Nanobody variants against a RelE/ParE family toxin

The target is a type II toxin-antitoxin system RelE/ParE family toxin from Actinomycetes: MSYQVEFTSAAAKQIRKLQRPVRERLLDAIEDLQDDPRPHGARKLVGEAIAWRIRVGDYRVIYEVVDESLVVTVIRAAHRREVYR

The starting binder is a nanobody (VHH): QLQLVESGGGLVQAGGSLRLSCTASGSYDGMGWFRQGPGKEREFVAYIIIGGDRTYYADSVKGRFTISRDNAKNTLYLQMNSLKSEDTAVYYCAALDDDDDDPKFVWGKGTRVTVSS

Folding the sequences together gives this model.
């Protein structure tokens, strides 16, 4: 069963600004959500909310899943905050 | 040091309004509000995805509470209208610290809201 992927205006803008190799990696990972919207490593962000997150290298993709309509909506795609040690 | 500092709690009559504020240092993917009433477990209230313009609410507060953020001030708000006695709780600001493979919430110290009849 295959999900349709949609992008918010904010997410589309964020993805367009990425360097080509990074953008391609992110879009590949997002495409995989069509077949499995909750892959290994995906995390639910808030208990009652349906927002999810996957990691792609140093980047995070935040998305919603609506199983009833088979839609994944990408909300944000951005570089992770650096960790100082 | 990354910290979350809440303010705006107080005593208010049922039907009244309050606005909570939370000032954060640092950058997060999302921020939200949780609350804990007397003798109850901590529960989700509202959440906002930073930079994605998405908000989420617990069913018990939909239509009465509004979460928002002022990115220039790095400040999260919760506008609480039509308050009820069951809204009495300590309200916590929270942000998800997702820097590693072990993400965890960073919590503020809380601000008390008491709704009287």

The site is a stretch of the toxin's strands and neighboring loops, where hydrophobic V46, I62 and I75 lie alongside acidic E64 and many arginines, including R43, R53, R55, R76 and R80. The nanobody meets the nonpolar surface mostly with residues in and around CDR2, and the arginines with CDR1's D29 and an aspartate-rich CDR3. Numbering is sequential along each chain and follows no antibody scheme.

Every structure and outcome here comes from a prediction, with nothing measured at the bench. Each variant mutates the working design, meaning the best nanobody so far, and is compared with it.

Y47V, in the framework just before CDR2, leaves predicted binding about the same. Valine rests against target V46 as tyrosine does, so that contact seems not to require a ring. The starting sequence remains the working design.

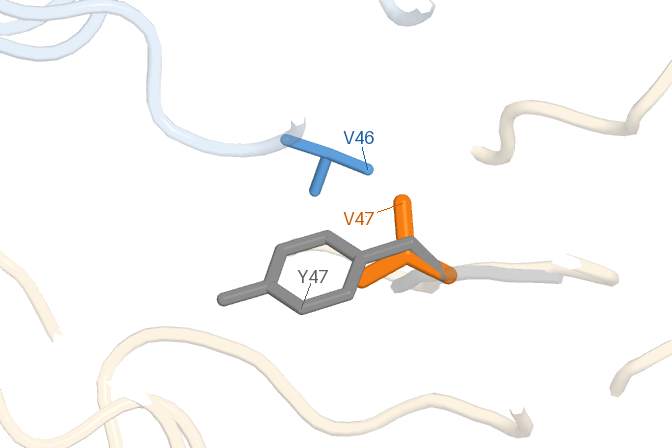
Y47V beside target V46, with the old side chain in gray, the new one in orange and the target in blue. Here and below, any dashes link polar atoms that lie close in one sampled model; the description keeps to bonds found in a majority of the models.

I49F in CDR2 with D99Y in CDR3 underperforms in silico. Binder I49 normally sits against target I62, I75 and R76, while D99 makes a backbone hydrogen bond to target R80 and a salt bridge to R81. The variant cannot be docked reliably. Crowding at 49 or lost charge at 99 could be responsible, and neither mutation is kept.

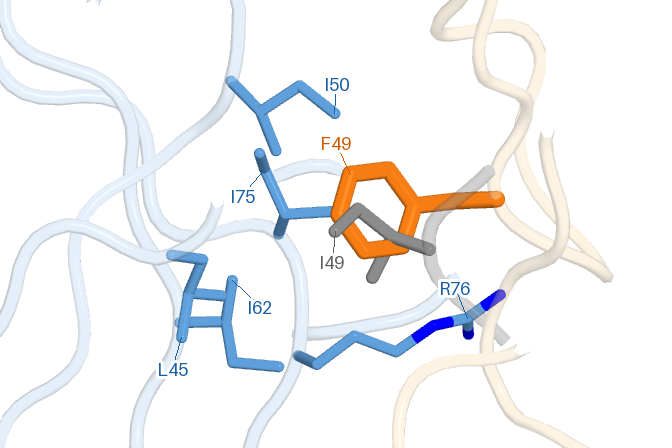
I49F among target L45, I50, I62, I75 and R76.

P103I, in CDR3, makes no appreciable difference to the calculation. Proline touches target R43, and isoleucine extends to L45 and R53 as well. The wider contact brings no evident benefit, so proline stays.

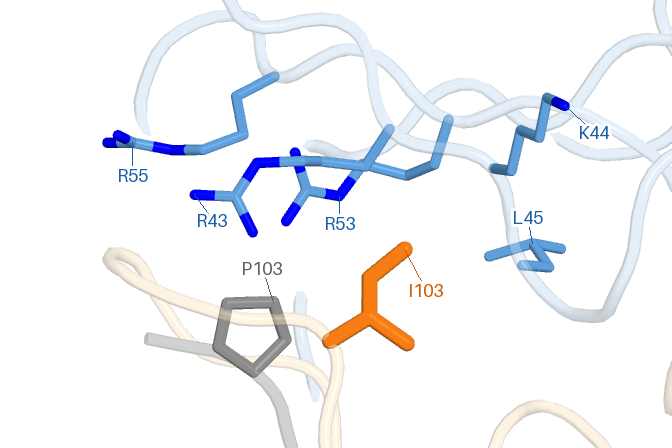
P103I with target R43, K44, L45, R53 and R55.

Y56I, just after CDR2, together with D99E is far less likely to bind, by the model. The binder's tyrosine lies against target A49, A51 and E64 and hydrogen-bonds to E64, while D99 engages target R80 and R81. No dependable pose emerges, and the pair is dropped. Since glutamate preserves the charge, the missing ring and hydroxyl are a natural suspect, though the effects cannot be separated.

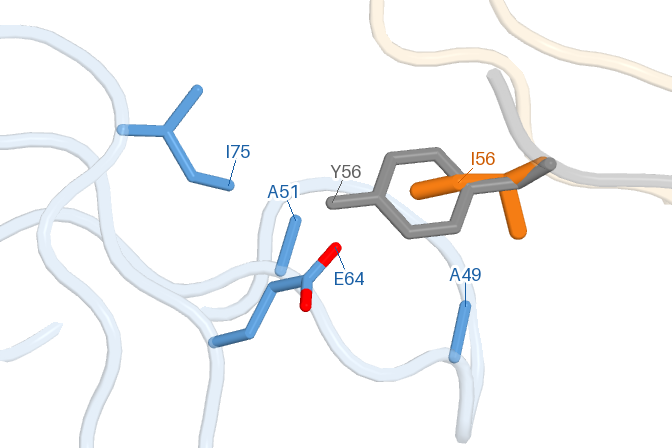
Y56I with target A49, A51, E64 and I75.

Y28T, in CDR1, is predicted to boost binding greatly. Neither side chain holds a steady contact with the target, so the effect appears indirect. Next door, binder D29 trades its salt bridge with target R76 for one with R53 and now packs against R76. Binder Y47 also reaches target L45, while D98 stops packing against target R53. Removing the ring may let the loop settle differently. This becomes the working design.

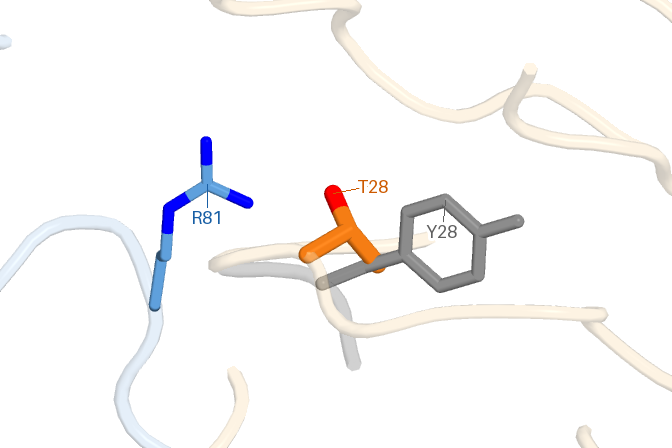
Y28T shown with target R81.

D100Y with P103H, both in CDR3, outperforms the working design in silico. Position 100 keeps its backbone hydrogen bond to target R55, and histidine packs against target R43, where proline in the working design has a backbone hydrogen bond. Binder D29, F44 and Y56 gain packing with target R53, E48 and A49 respectively, although Y47 leaves target L45 and D98 leaves target R60. Neither mutation can be credited alone, and both are carried forward.

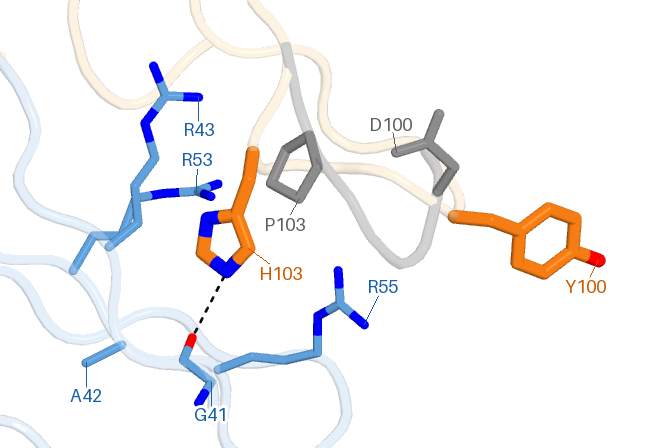
P103H and D100Y with target G41, A42, R43, R53 and R55.

D99P with H103A is expected to reduce affinity. Aspartate and proline at 99 both only graze target R80, and alanine replaces histidine's packing against target R43 with a backbone hydrogen bond. Binder D29 and D98 lose packing with target R53 and R80 respectively, though other contacts form. Proline may constrain the loop awkwardly, but the contacts do not settle the cause. Both mutations are set aside.

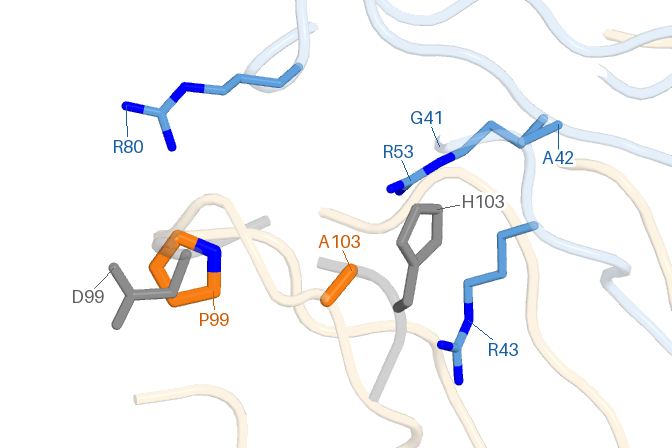
H103A and D99P with target G41, A42, R43, R53 and R80.

T28D with H103R is strongly disfavored by the calculation and is not kept. Where threonine only brushes target R76, aspartate makes a backbone hydrogen bond to it and touches Y84. However, binder D29 and I49 lose their packing against target R76, and binder I50 loses target Y84. Arginine at 103 lies against target R43 as histidine does, bringing like charges together. Either that repulsion or the disturbed packing could account for the drop.

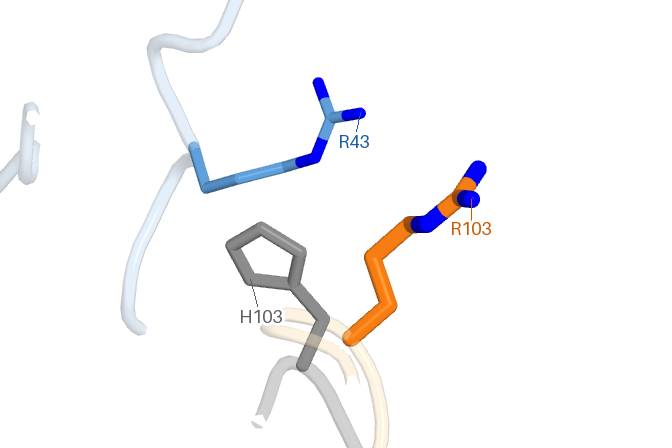
H103R beside target R43, with the earlier binder superposed on the new pose.

D102L, in CDR3, is predicted to diminish binding. The aspartate forms salt bridges with target R53 and R55 and a backbone hydrogen bond to R53, whereas leucine finds no lasting partner. Binder Y100 also loses its bond to target R55, and a new hydrogen bond from H103 to target R43 apparently cannot compensate. An acid seems better suited to this basic patch, and D102 stays.

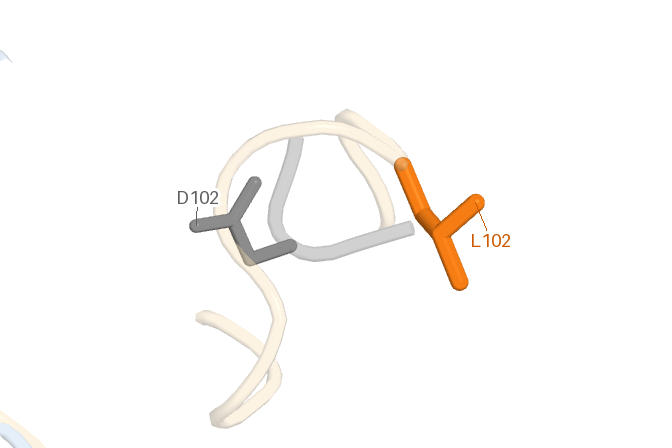
D102L, with the earlier binder overlaid on the new pose.

With H103S, expected affinity is essentially unchanged. Histidine's packing against target R43 gives way to a backbone hydrogen bond, and binder L96 now touches that arginine. As with P103I, the position appears tolerant of quite different side chains. The working design keeps histidine.

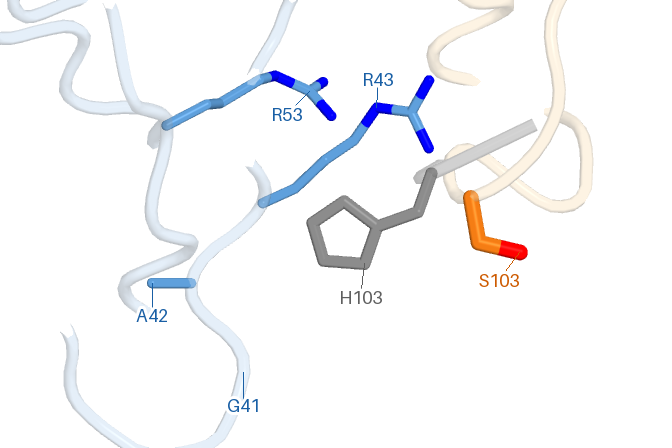
H103S with target G41, A42, R43 and R53.

L96V with F105Y, at opposite ends of CDR3, underperforms in silico. Leucine leans on target R53, while the shorter valine only skims L45 and R53. At 105, tyrosine hydrogen-bonds to the backbone of target L45, which phenylalanine hardly reaches. Binder D29, Y56 and Y100 lose contacts with target R53, A49 and R55 respectively, which may outweigh the new bond. The pair is discarded.

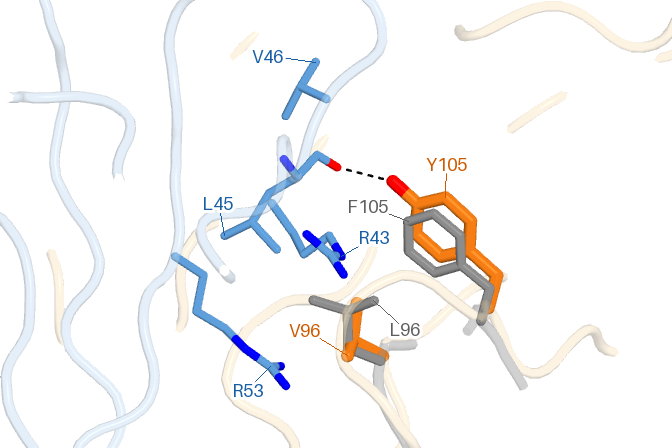
F105Y and L96V with target R43, L45, V46 and R53.

S27L, in CDR1, makes the nanobody less likely to bind, by the model. Leucine keeps serine's contact with target R81 and adds V83. Elsewhere, binder Y47 regains target L45 and D29 loses packing against target R53. These mixed changes do not clearly explain the result. Serine is retained.

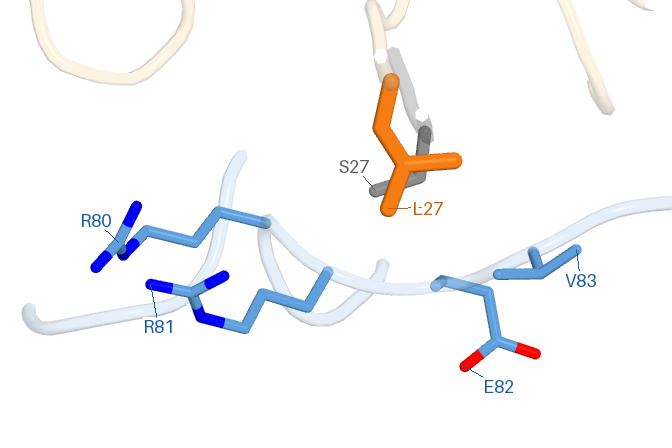
S27L alongside target R80, R81, E82 and V83.

G52H in CDR2 with D99N is expected to reduce affinity sharply. The original residues lie only at the fringe of target I75 and R80 respectively, and the variant has no trustworthy placement. The CDR2 turn may need glycine's small size and flexibility, or the charge at 99 may matter even at a distance. Neither mutation goes forward.

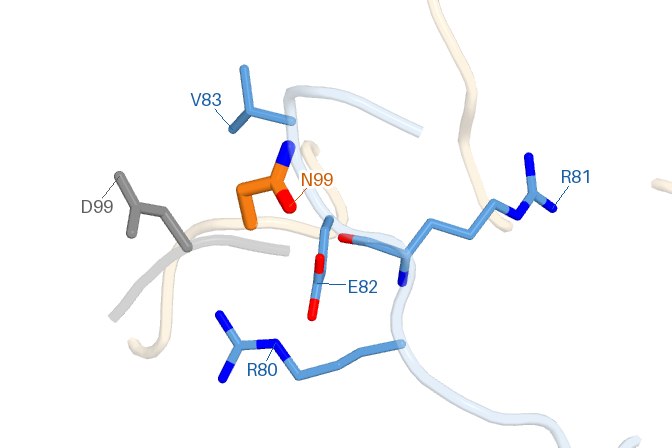
D99N alongside target R80, R81, E82 and V83.

R54F, in CDR2, is heavily disfavored by the calculation. The binder's arginine lies along target E64 and I75 and forms a salt bridge with E64. With phenylalanine, the model finds no convincing arrangement of the complex. A ring offers nonpolar surface but cannot pair with the carboxylate, which probably explains much of the loss. R54 stays.

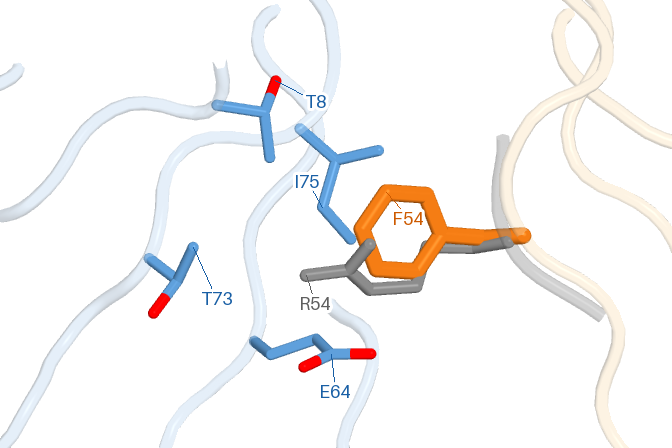
R54F with target T8, E64, T73 and I75.

L96N, at the start of CDR3, is expected to enhance affinity. Leucine's packing against target R53 is replaced by a hydrogen bond to the backbone of target L45. Binder Y47 and F105 close onto target L45 and V46 respectively, and D29 recovers its salt bridge to target R76, although some packing against target R53 and R76 is lost. A compact amide seems to suit the exposed backbone of this loop. The mutation joins the working design.

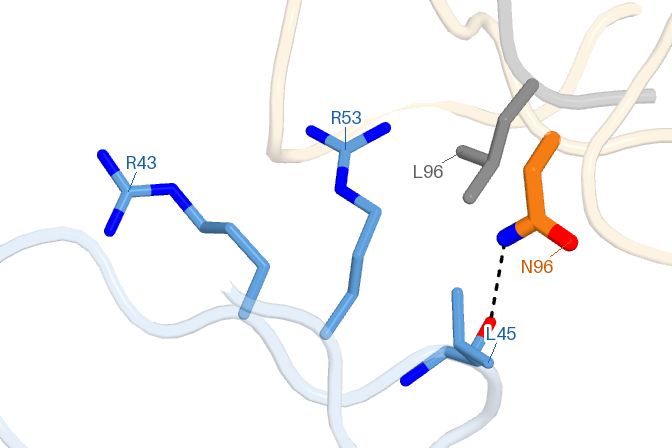
L96N with target R43, L45 and R53.

D29G, in CDR1, is predicted to diminish binding severely. The aspartate bridges target R53 and R76 and rests on I62, and glycine maintains none of this. The pose shifts, with binder F44, G51 and N71 losing target E48, Q14 and Y84 respectively. This suggests that D29 helps orient the whole nanobody, and it is retained.

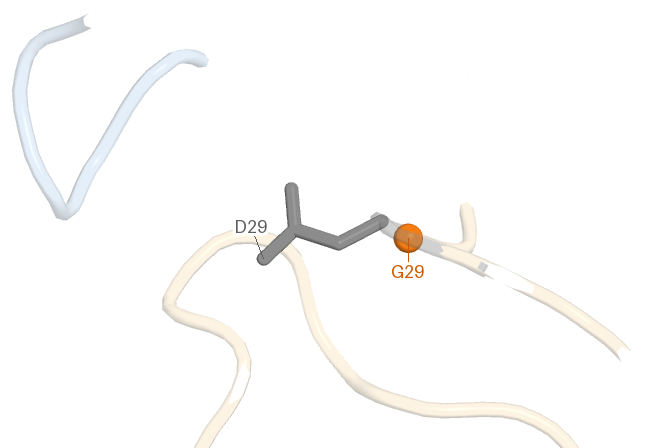
D29G, with the earlier binder superposed on the new pose.

N96Y underperforms in silico by a wide margin. Tyrosine keeps the hydrogen bond to the backbone of target L45, adds one to that of K44 and packs against L45. Yet binder D29 loses its salt bridge to target R76, and F44 and I49 lose target E48 and I75 respectively. The larger residue may win its local contacts by displacing the rest of the interface. Asparagine stays.

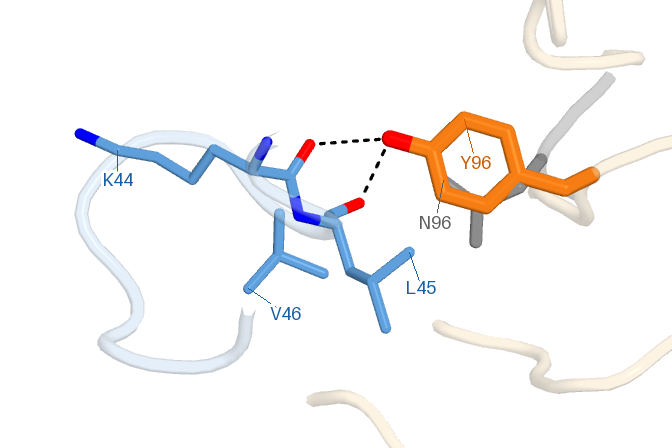
N96Y with target K44, L45 and V46.

The best design overall carries Y28T, L96N, D100Y and P103H. It has a confidently predicted interface and is far more likely to bind than the start, by the model.

Its sequence is: QLQLVESGGGLVQAGGSLRLSCTASGSTDGMGWFRQGPGKEREFVAYIIIGGDRTYYADSVKGRFTISRDNAKNTLYLQMNSLKSEDTAVYYCAANDDDYDDHKFVWGKGTRVTVSS

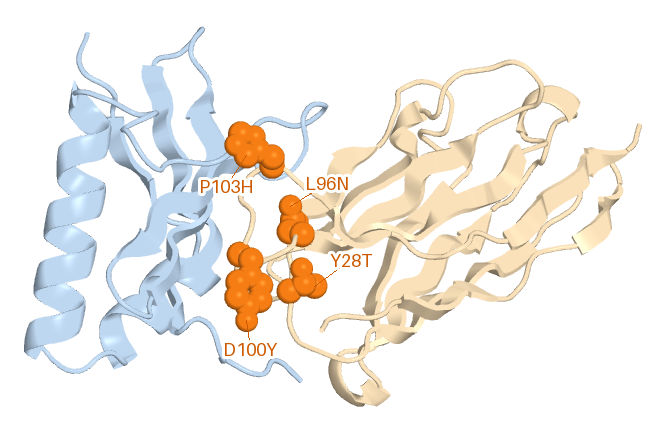
The final complex, with the target in pale blue, the binder in pale orange and the side chains that differ from the start as orange spheres.

Against this toxin, the predictions favor well-placed charges around a modest hydrophobic patch. Single mutations make the clearest case for an acid at binder 29, between target R53 and R76, and an arginine at 54, facing target E64. They also support an acid at 102, which pairs with target R43 in the final model. Binder D98 and D99 add salt bridges to target R53 and R80 respectively, I49 covers target I62 and I75, and Y56 meets target A49, A51 and E64, though none of these is tested alone.

Along the target's L45 and V46 loop, the favored arrangement is a small hydrogen-bonding residue at binder 96, with nonpolar packing from F44, Y47 and F105. Valine serves about equally at 47. Threonine is much preferred to tyrosine at 28, and 103 accepts several side chains, with Y100 and H103 supported only as a pair.

The predictions argue against stripping the charge from binder 29, 54 or 102, and against bulky residues at 27 or 96. Enlarging 49 or 52, replacing Y56 or D99, and placing aspartate at 28 or arginine at 103 are suspect, but only on the evidence of paired mutations. Extra local contacts tend to be disfavored when they loosen the hold of binder D29 and I49 on the target's strands.